Nanobody substitutions against a Desulfobacterales globin

The target was a globin from Desulfobacterales: MNIEKLTEITPDLSKMPEKAISELSEKMDLLLAEMNEIMCKRPDVKSLVGEDNIQMMKDNHANHLRFVYSLLKQYNKKVLVDTVCWVYRSYRSRGFHVNYWAAQINTWIEIFKKHLSNTTYEAISPLYEWFSITIPHFSNLSDEELSNAQISVSCDKET

Starting nanobody (VHH), numbered sequentially along the chain: QVQLQESGGGLVQAGGSLRLSCAASGTTLSILAMGWYRQAPGKEREFVATIPKRLGPIYADSVKGRFTISRDNAKNTVYLQMNSLKPEDTAVYYCAVILVGRSGVSPPLPYWGQGTQVTVSS

A model of the two together, with the target as the first chain:
């Protein structure tokens, strides 16, 4: 699946309720703290992110929430897809294992179910479904680009 | 662990139809999406269709308009109705599921079935 198809299948987030956006913003510190606690306590965390990359993982958690908040305020399909492409390539090149993406997304879903109102969780769920179903496609795309190594990057630079 | 039971493959003439099914069992984890991939001899496994819990059905361009994916959530079963079959559709078709686990559990995504052979003769 290519970038054009990945963009086509993005959810429509343009009608996100303002209450959902506000709730995410209000709870952001709580959500981040719990994500860091859960992921750092995983027995396999060093296998997922690499021995010396725990702080990089925590930085990714913070960046994820800030990005999602910005995206919900001003939705743009191309920005969503291009950013995810860049994140996959960037973290894979630094030693994050392919299994990290499922671990991260499943953990976000569980945290959101626990702490967000049902209305807010239901509003953001299509985005997290899209994150989950696209893991194999973004993983293949980024790994192909890294295997081609010194030649070009199709996710970030050419469109 | 999750068990995937695929059925409905076989031999069919070009222009014919087949209906694949896959039942998922043996898990308490939530099934986020169910779908199908295929692999022809000497080719990479390719996406065919998926039906997420909340998003609408998603199809590869090569099958759009010919194939219809559906799901029965009460039975944890996904179906692929394949119409207007072509020799190019000849492949092993794999059921695929995406599970949402608990914190500290990270199943591989997607989880694969054993596959069912579809052969379309000219």
């Amino acid at each position: 699946m290519n970038i054009e198809k990945l963009t086509e299948i993005t959810p429509d987030l343009s009608k996100m309720p303002e209450k959902a956006i506000s709730e995410l913003s209000e709870k952001m510190d709580l959500l981040l703290a719990e994500m860091n606690e859960i992921m750092c306590k995983r027995p396999d965390v060093k296998s997922l992110v690499g021995e010396d990359n725990i702080q990089m993982m925590k930085d990714n958690h913070a960046n994820h929430l800030r990005f999602v908040y910005s995206l919900l305020k001003q939705y743009n399909k191309k920005v969503l897809v291009d950013t995810v492409c860049w994140v996959y390539r960037s973290y894979r090149s630094r030693g994050f294992h392919v299994n990290y993406w499922a671990a991260q997304i499943n953990t976000w879903i569980e945290i959101f179910k626990k702490h967000l109102s049902n209305t807010t969780y239901e509003a953001i769920s299509p985005l997290y479904e899209w994150f989950s179903i696209t893991i194999p496609h973004f993983s293949n795309l980024s790994d192909e680009e890294l295997s081609n190594a010194q030649i070009s990057v199709s996710c970030d630079k050419e469109t | 662990q999750v068990q995937l039971q695929e059925s409905g493959g076989g031999l069919v003439q070009a222009g014919g139809s087949l209906r694949l099914s896959c039942a998922a069992s043996g898990t308490t984890l939530s099934i986020l999406a169910m779908g199908w991939y295929r692999q022809a001899p000497g080719k990479e496994r390719e996406f065919v269709a998926t039906i997420p819990k909340r998003l609408g059905p998603i199809y590869a361009d090569s099958v759009k308009g010919r194939f219809t994916i559906s799901r029965d959530n009460a039975k944890n079963t996904v179906y692929l109705q394949m119409n207007s079959l072509k020799p190019e559709d000849t492949a092993v078709y794999y059921c695929a599921v995406i599970l949402v686990g608990r914190s500290g559990v990270s199943p591989p995504l997607p989880y694969w079935g054993q596959g069912t052979q579809v052969t379309v003769s000219s």

All structures were modeled, and the effects on binding are predictions that have not been tested by experiment.

1. The first mutant carried L55->N/L109->E. In the starting nanobody, L55 of CDR2 lay against target P11, P126, E129 and W130, with its backbone hydrogen-bonded to E129, while L109 of CDR3 touched target A102. The mutant was predicted to bind much more weakly, and the starting design was kept. No reliable binding position emerged. Replacing two leucines with polar side chains probably cost hydrophobic contact, though their effects could not be separated.

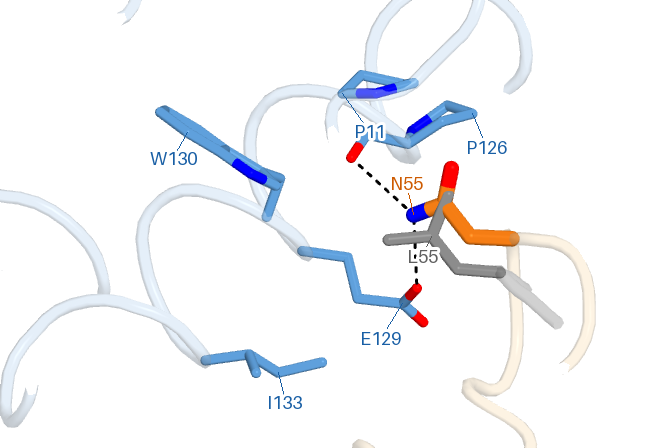
L55->N is shown with the old side chain in gray, the new one in orange, and target P11, P126, E129, W130 and I133 in blue. These views use one predicted model apiece and draw its polar contacts as dashes; the text goes by what most predictions agree on, which may be fewer bonds.

2. R54->S/L109->P changed the same CDR3 leucine and a CDR2 arginine. Binder R54 had formed a salt bridge with target E122, rested on S125 and E129, and hydrogen-bonded to E129 through its backbone. The pair was computed to be highly unfavorable and was dropped. The complex could not be modeled with confidence. Serine cannot form the salt bridge, and proline may have distorted CDR3.

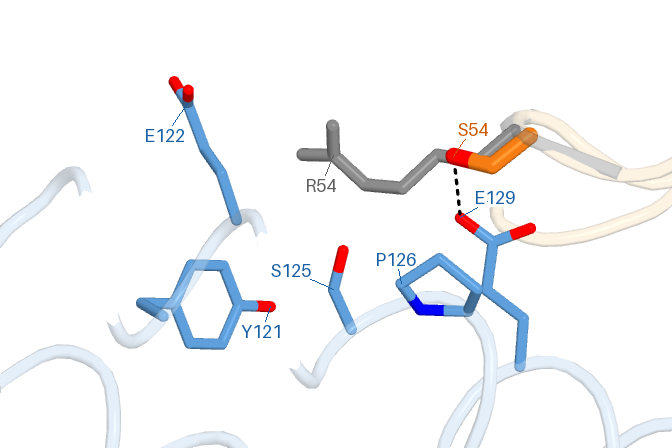
R54->S is shown near target E122, S125, P126 and E129.

3. G101->T/S103->R altered two small CDR3 residues. Binder G101 had only grazed target N106 and E110, whereas S103 touched target I38 and hydrogen-bonded to E110 through both backbone and side chain. This mutant was expected to be a far weaker binder than the starting design. Its placement on the target was uncertain, but lost glycine flexibility or crowding by arginine may have disturbed the loop.

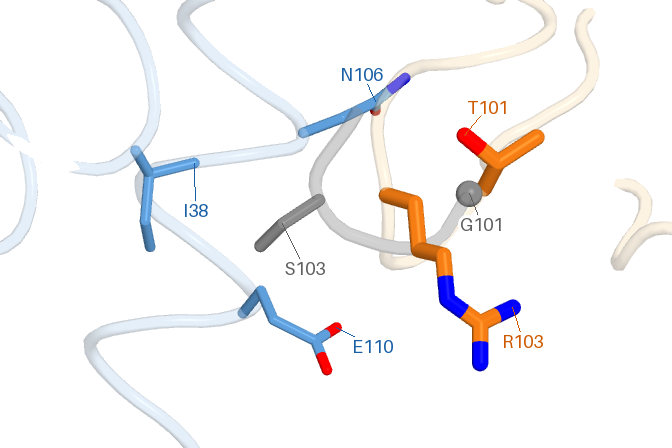
G101->T/S103->R is shown with target I38, N106 and E110.

4. S103->Y/V105->I replaced the same serine, next to target I38 and E110, and a CDR3 valine that brushed target R42. The substitutions were predicted to impair binding severely, so the starting design remained the best design so far. There was no dependable model of the new contacts. A rigid aromatic ring may have fitted poorly at binder position 103, although the isoleucine could also have contributed.

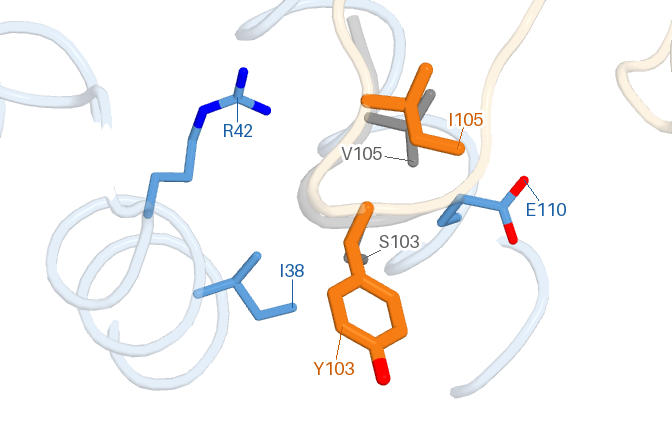
S103->Y/V105->I is shown beside target I38, R42 and E110.

5. P52->A/L109->Y changed a CDR2 proline that rested on target I133 and the CDR3 leucine that touched target A102. Predicted to bind more tightly, this mutant became the best design so far. Binder Y109 kept the A102 contact, reached target I135 and P136, and hydrogen-bonded to the backbone of target S132. Binder A52 touched target E129, while binder K53 lost its backbone hydrogen bond to that residue. Tyrosine plausibly helped by covering more of a nonpolar patch, but the gain belonged to the pair.

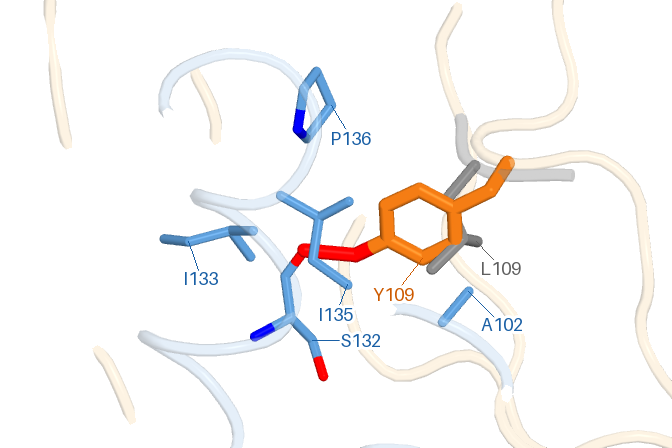
L109->Y is shown with target A102, S132, I135 and P136.

6. P110->Q was made alone on that design, in which the CDR3 proline had no consistent target contact. The substitution was computed to be favorable and was carried forward. The glutamine only grazed target P136. Binder P107 gained contact with target N99, and binder Y109 met target N106 while losing I135 and the hydrogen bond to S132. Binder I98 also lost contact with target S132. These mixed changes did not clearly explain the gain, though removing proline may have let the loop settle differently.

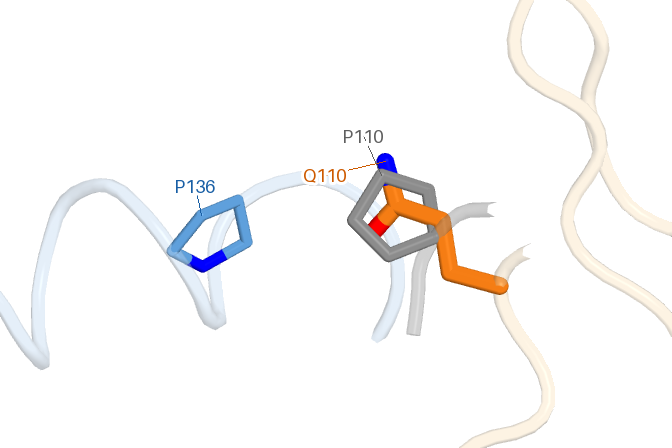
P110->Q is shown next to target P136.

7. S103->M/P107->L came next in CDR3. At this stage binder S103 made a backbone hydrogen bond to target E110, and binder P107 leaned on target N99. The mutant was expected to be a stronger binder and became the best design so far. M103 lay against target I38, E110 and I111, while L107 scarcely reached target N106. Binder Y109 left N106 and again met target I135 and S132, recovering its hydrogen bond. Flexible, nonpolar methionine may have suited the two isoleucines better than arginine or tyrosine had, but none of the three was tested alone.

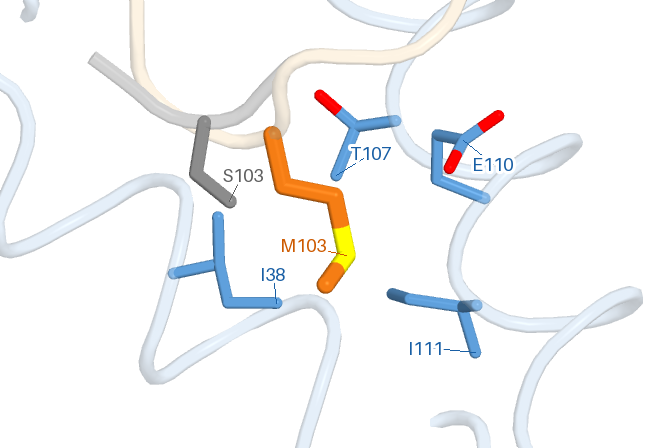
S103->M is shown with target I38, T107, E110 and I111.

8. L55->M/Y109->S changed the CDR2 leucine set among target P11, P126, E129 and W130, and the CDR3 tyrosine spanning target A102, S132, I135 and P136. The mutant was predicted to bind far more weakly than the best design so far and was discarded. No trustworthy arrangement of the complex was found. Serine was probably too small to cover the tyrosine's patch, and methionine may have matched the leucine's site less well.

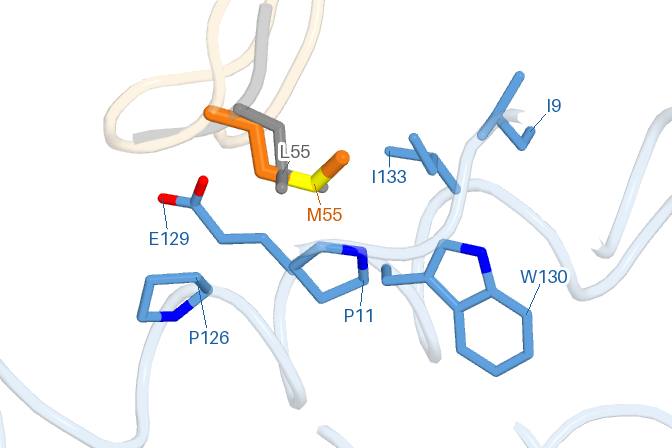
L55->M is shown among target P11, P126, E129 and W130.

9. M103->T/Y109->P replaced that tyrosine together with the methionine lying on target I38, E110 and I111. The combination was computed to be strongly unfavorable and was not kept. The model was too uncertain to assign contacts. Both new side chains were shorter and proline had no hydroxyl, so CDR3 may have lost its hold on two patches at once.

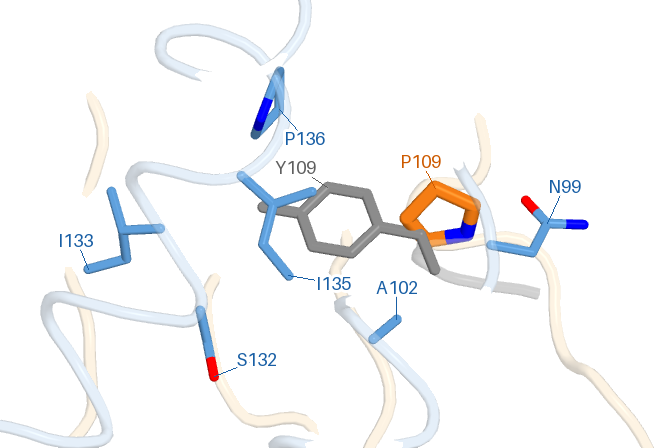
Y109->P is shown with target A102, S132, I135 and P136.

10. S106->A/Y109->L changed a CDR3 serine that skimmed target R42 and D44, and put leucine back in place of the tyrosine bonded to target S132. This was predicted to impair binding greatly, and neither substitution was retained. Binder A106 stayed as peripheral as the serine. L109 touched target I135 and P136 but lacked the A102 and S132 contacts, including the hydrogen bond. Binder G101 also lost a backbone hydrogen bond to target N106. The contacts pointed to removal of the tyrosine as the likelier cause.

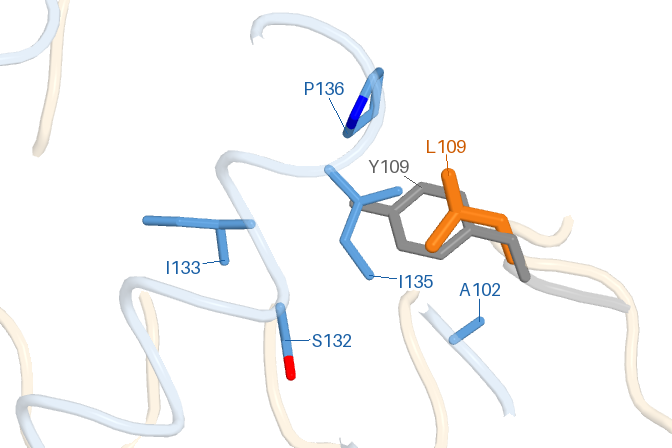
Y109->L is shown beside target A102, S132, I135 and P136.

11. K53->H/L99->Y involved CDR2 K53, which lightly touched target E129, and CDR3 L99, which lightly touched target N106. The mutant was expected to be a weaker binder and was set aside. H53 gained a backbone hydrogen bond to target E129, and Y99 remained marginal. However, binder R54 lost its contact with target S125 and a salt bridge it had by then formed with E129, which may have outweighed the new bond.

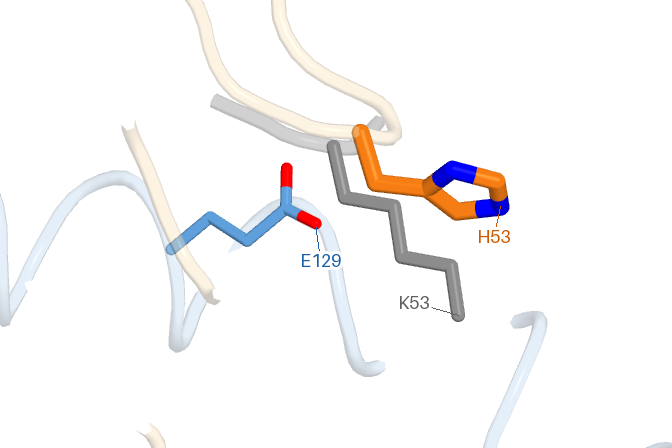
K53->H is shown next to target E129.

12. I98->V shortened a CDR3 side chain that rested on target I133. With this substitution alone, the nanobody was predicted to bind much more weakly, so isoleucine stayed. Valine made no persistent target contact. The extra carbon of isoleucine was apparently needed to reach this hydrophobic part of the helix.

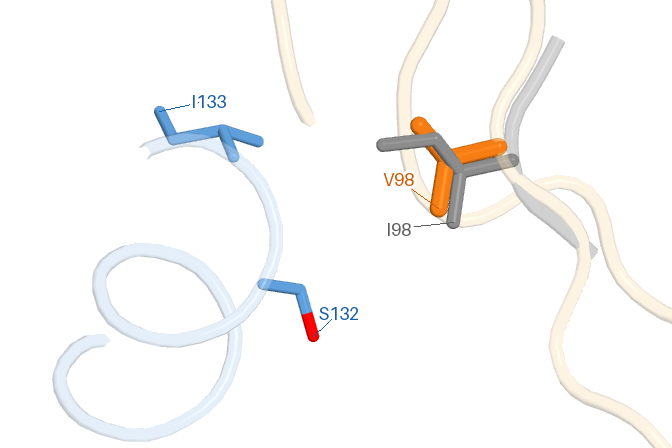
I98->V is shown with target S132 and I133.

13. L55->Y was a single substitution of the CDR2 leucine that contacted target P11, P126, E129 and W130. It was computed to be very unfavorable and was rejected. Tyrosine kept the backbone hydrogen bond to target E129, added one to the backbone of I9, and touched T10, P11, P126, W130 and I133. In CDR3, however, G101 lost its bond to target N106, M103 lost target I111, and Y109 no longer packed against target S132. Accommodating the larger ring may have shifted the nanobody at the expense of CDR3.

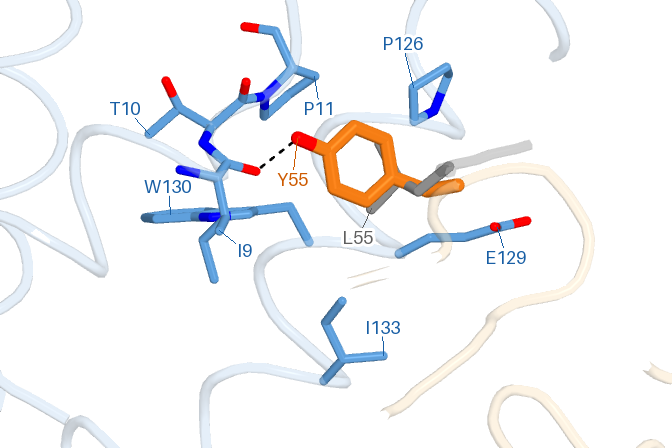
L55->Y is shown among target I9, T10, P11, P126, E129 and W130.

14. S30->E/G104->W changed a CDR1 serine that just reached target K113 and a CDR3 glycine that grazed target I38 and R42. The result was expected to be a much weaker binder, leaving the best design so far unchanged. E30 formed a salt bridge with target K113, and W104 lay on target R42 and P43. New hydrogen bonds linked binder M103, W104 and S106 to target R42, and the backbone bond of binder G101 moved from target N106 to E110. Meanwhile binder L32 lost target S132 and binder I98 lost target I133, suggesting that gains at the rim had come at the cost of central packing.

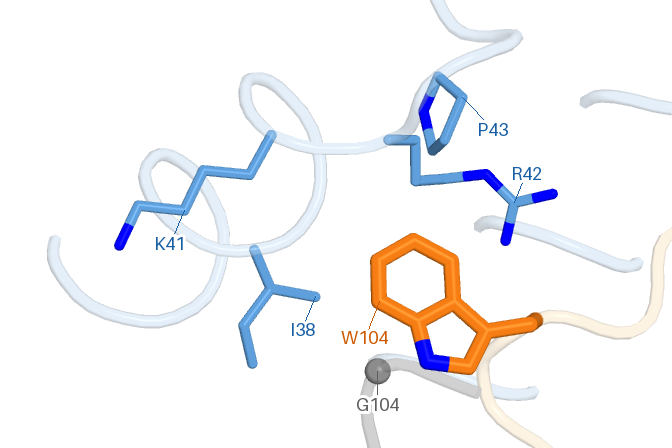
G104->W is shown with target I38, K41, R42 and P43, with the old binder laid onto the new pose.

15. L32->F/S106->G replaced a CDR1 leucine lying against target E129 and S132, and the CDR3 serine near target R42 and D44. The pair was predicted to impair binding substantially and was not adopted. F32 kept the leucine's contacts and added target I109 and Y128, while G106 had no stable contact. Binder V100 lost target I109, and binder M103 lost target I38 and E110. The phenyl ring may have displaced CDR3, or the glycine may have loosened it.

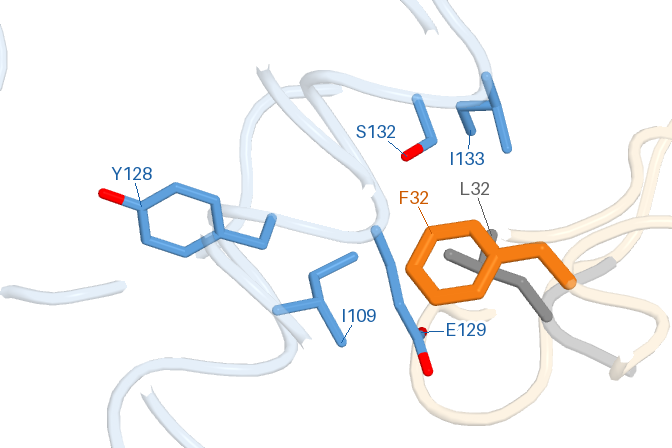
L32->F is shown with target I109, Y128, E129 and S132.

The best design overall was mutant 7, which carried P52->A/S103->M/P107->L/L109->Y/P110->Q. Its interface was modeled with confidence, and it was predicted to bind far more tightly than the starting nanobody.

Final sequence: QVQLQESGGGLVQAGGSLRLSCAASGTTLSILAMGWYRQAPGKEREFVATIAKRLGPIYADSVKGRFTISRDNAKNTVYLQMNSLKPEDTAVYYCAVILVGRMGVSLPYQYWGQGTQVTVSS

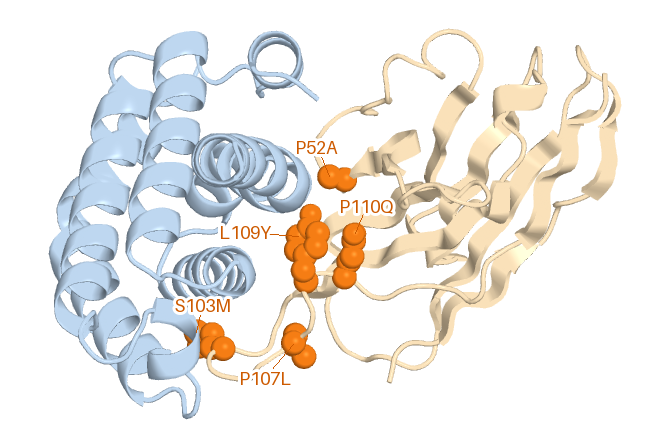
The final complex is shown with the target in pale blue, the binder in pale orange, and side chains that differ from the start as orange spheres.

The predictions favored a binder that packed closely on the target helix around E129 to P136. They preferred isoleucine to valine at binder position 98, against target I133, and leucine to tyrosine at 55, among target P11, P126 and W130. Evidence from paired substitutions supported tyrosine at binder 109, covering target A102, I135 and P136 and bonding to S132, and flexible, nonpolar methionine at binder 103, against target I38 and I111. It also supported keeping binder R54 opposite target E122 and E129, and binder L32 against target S132. Glutamine was favored over proline at binder 110 despite making little contact. The predictions argued against shortening these anchoring side chains, against making the hydrophobic ones polar, and against bulky residues that added local contacts while loosening the rest of the interface.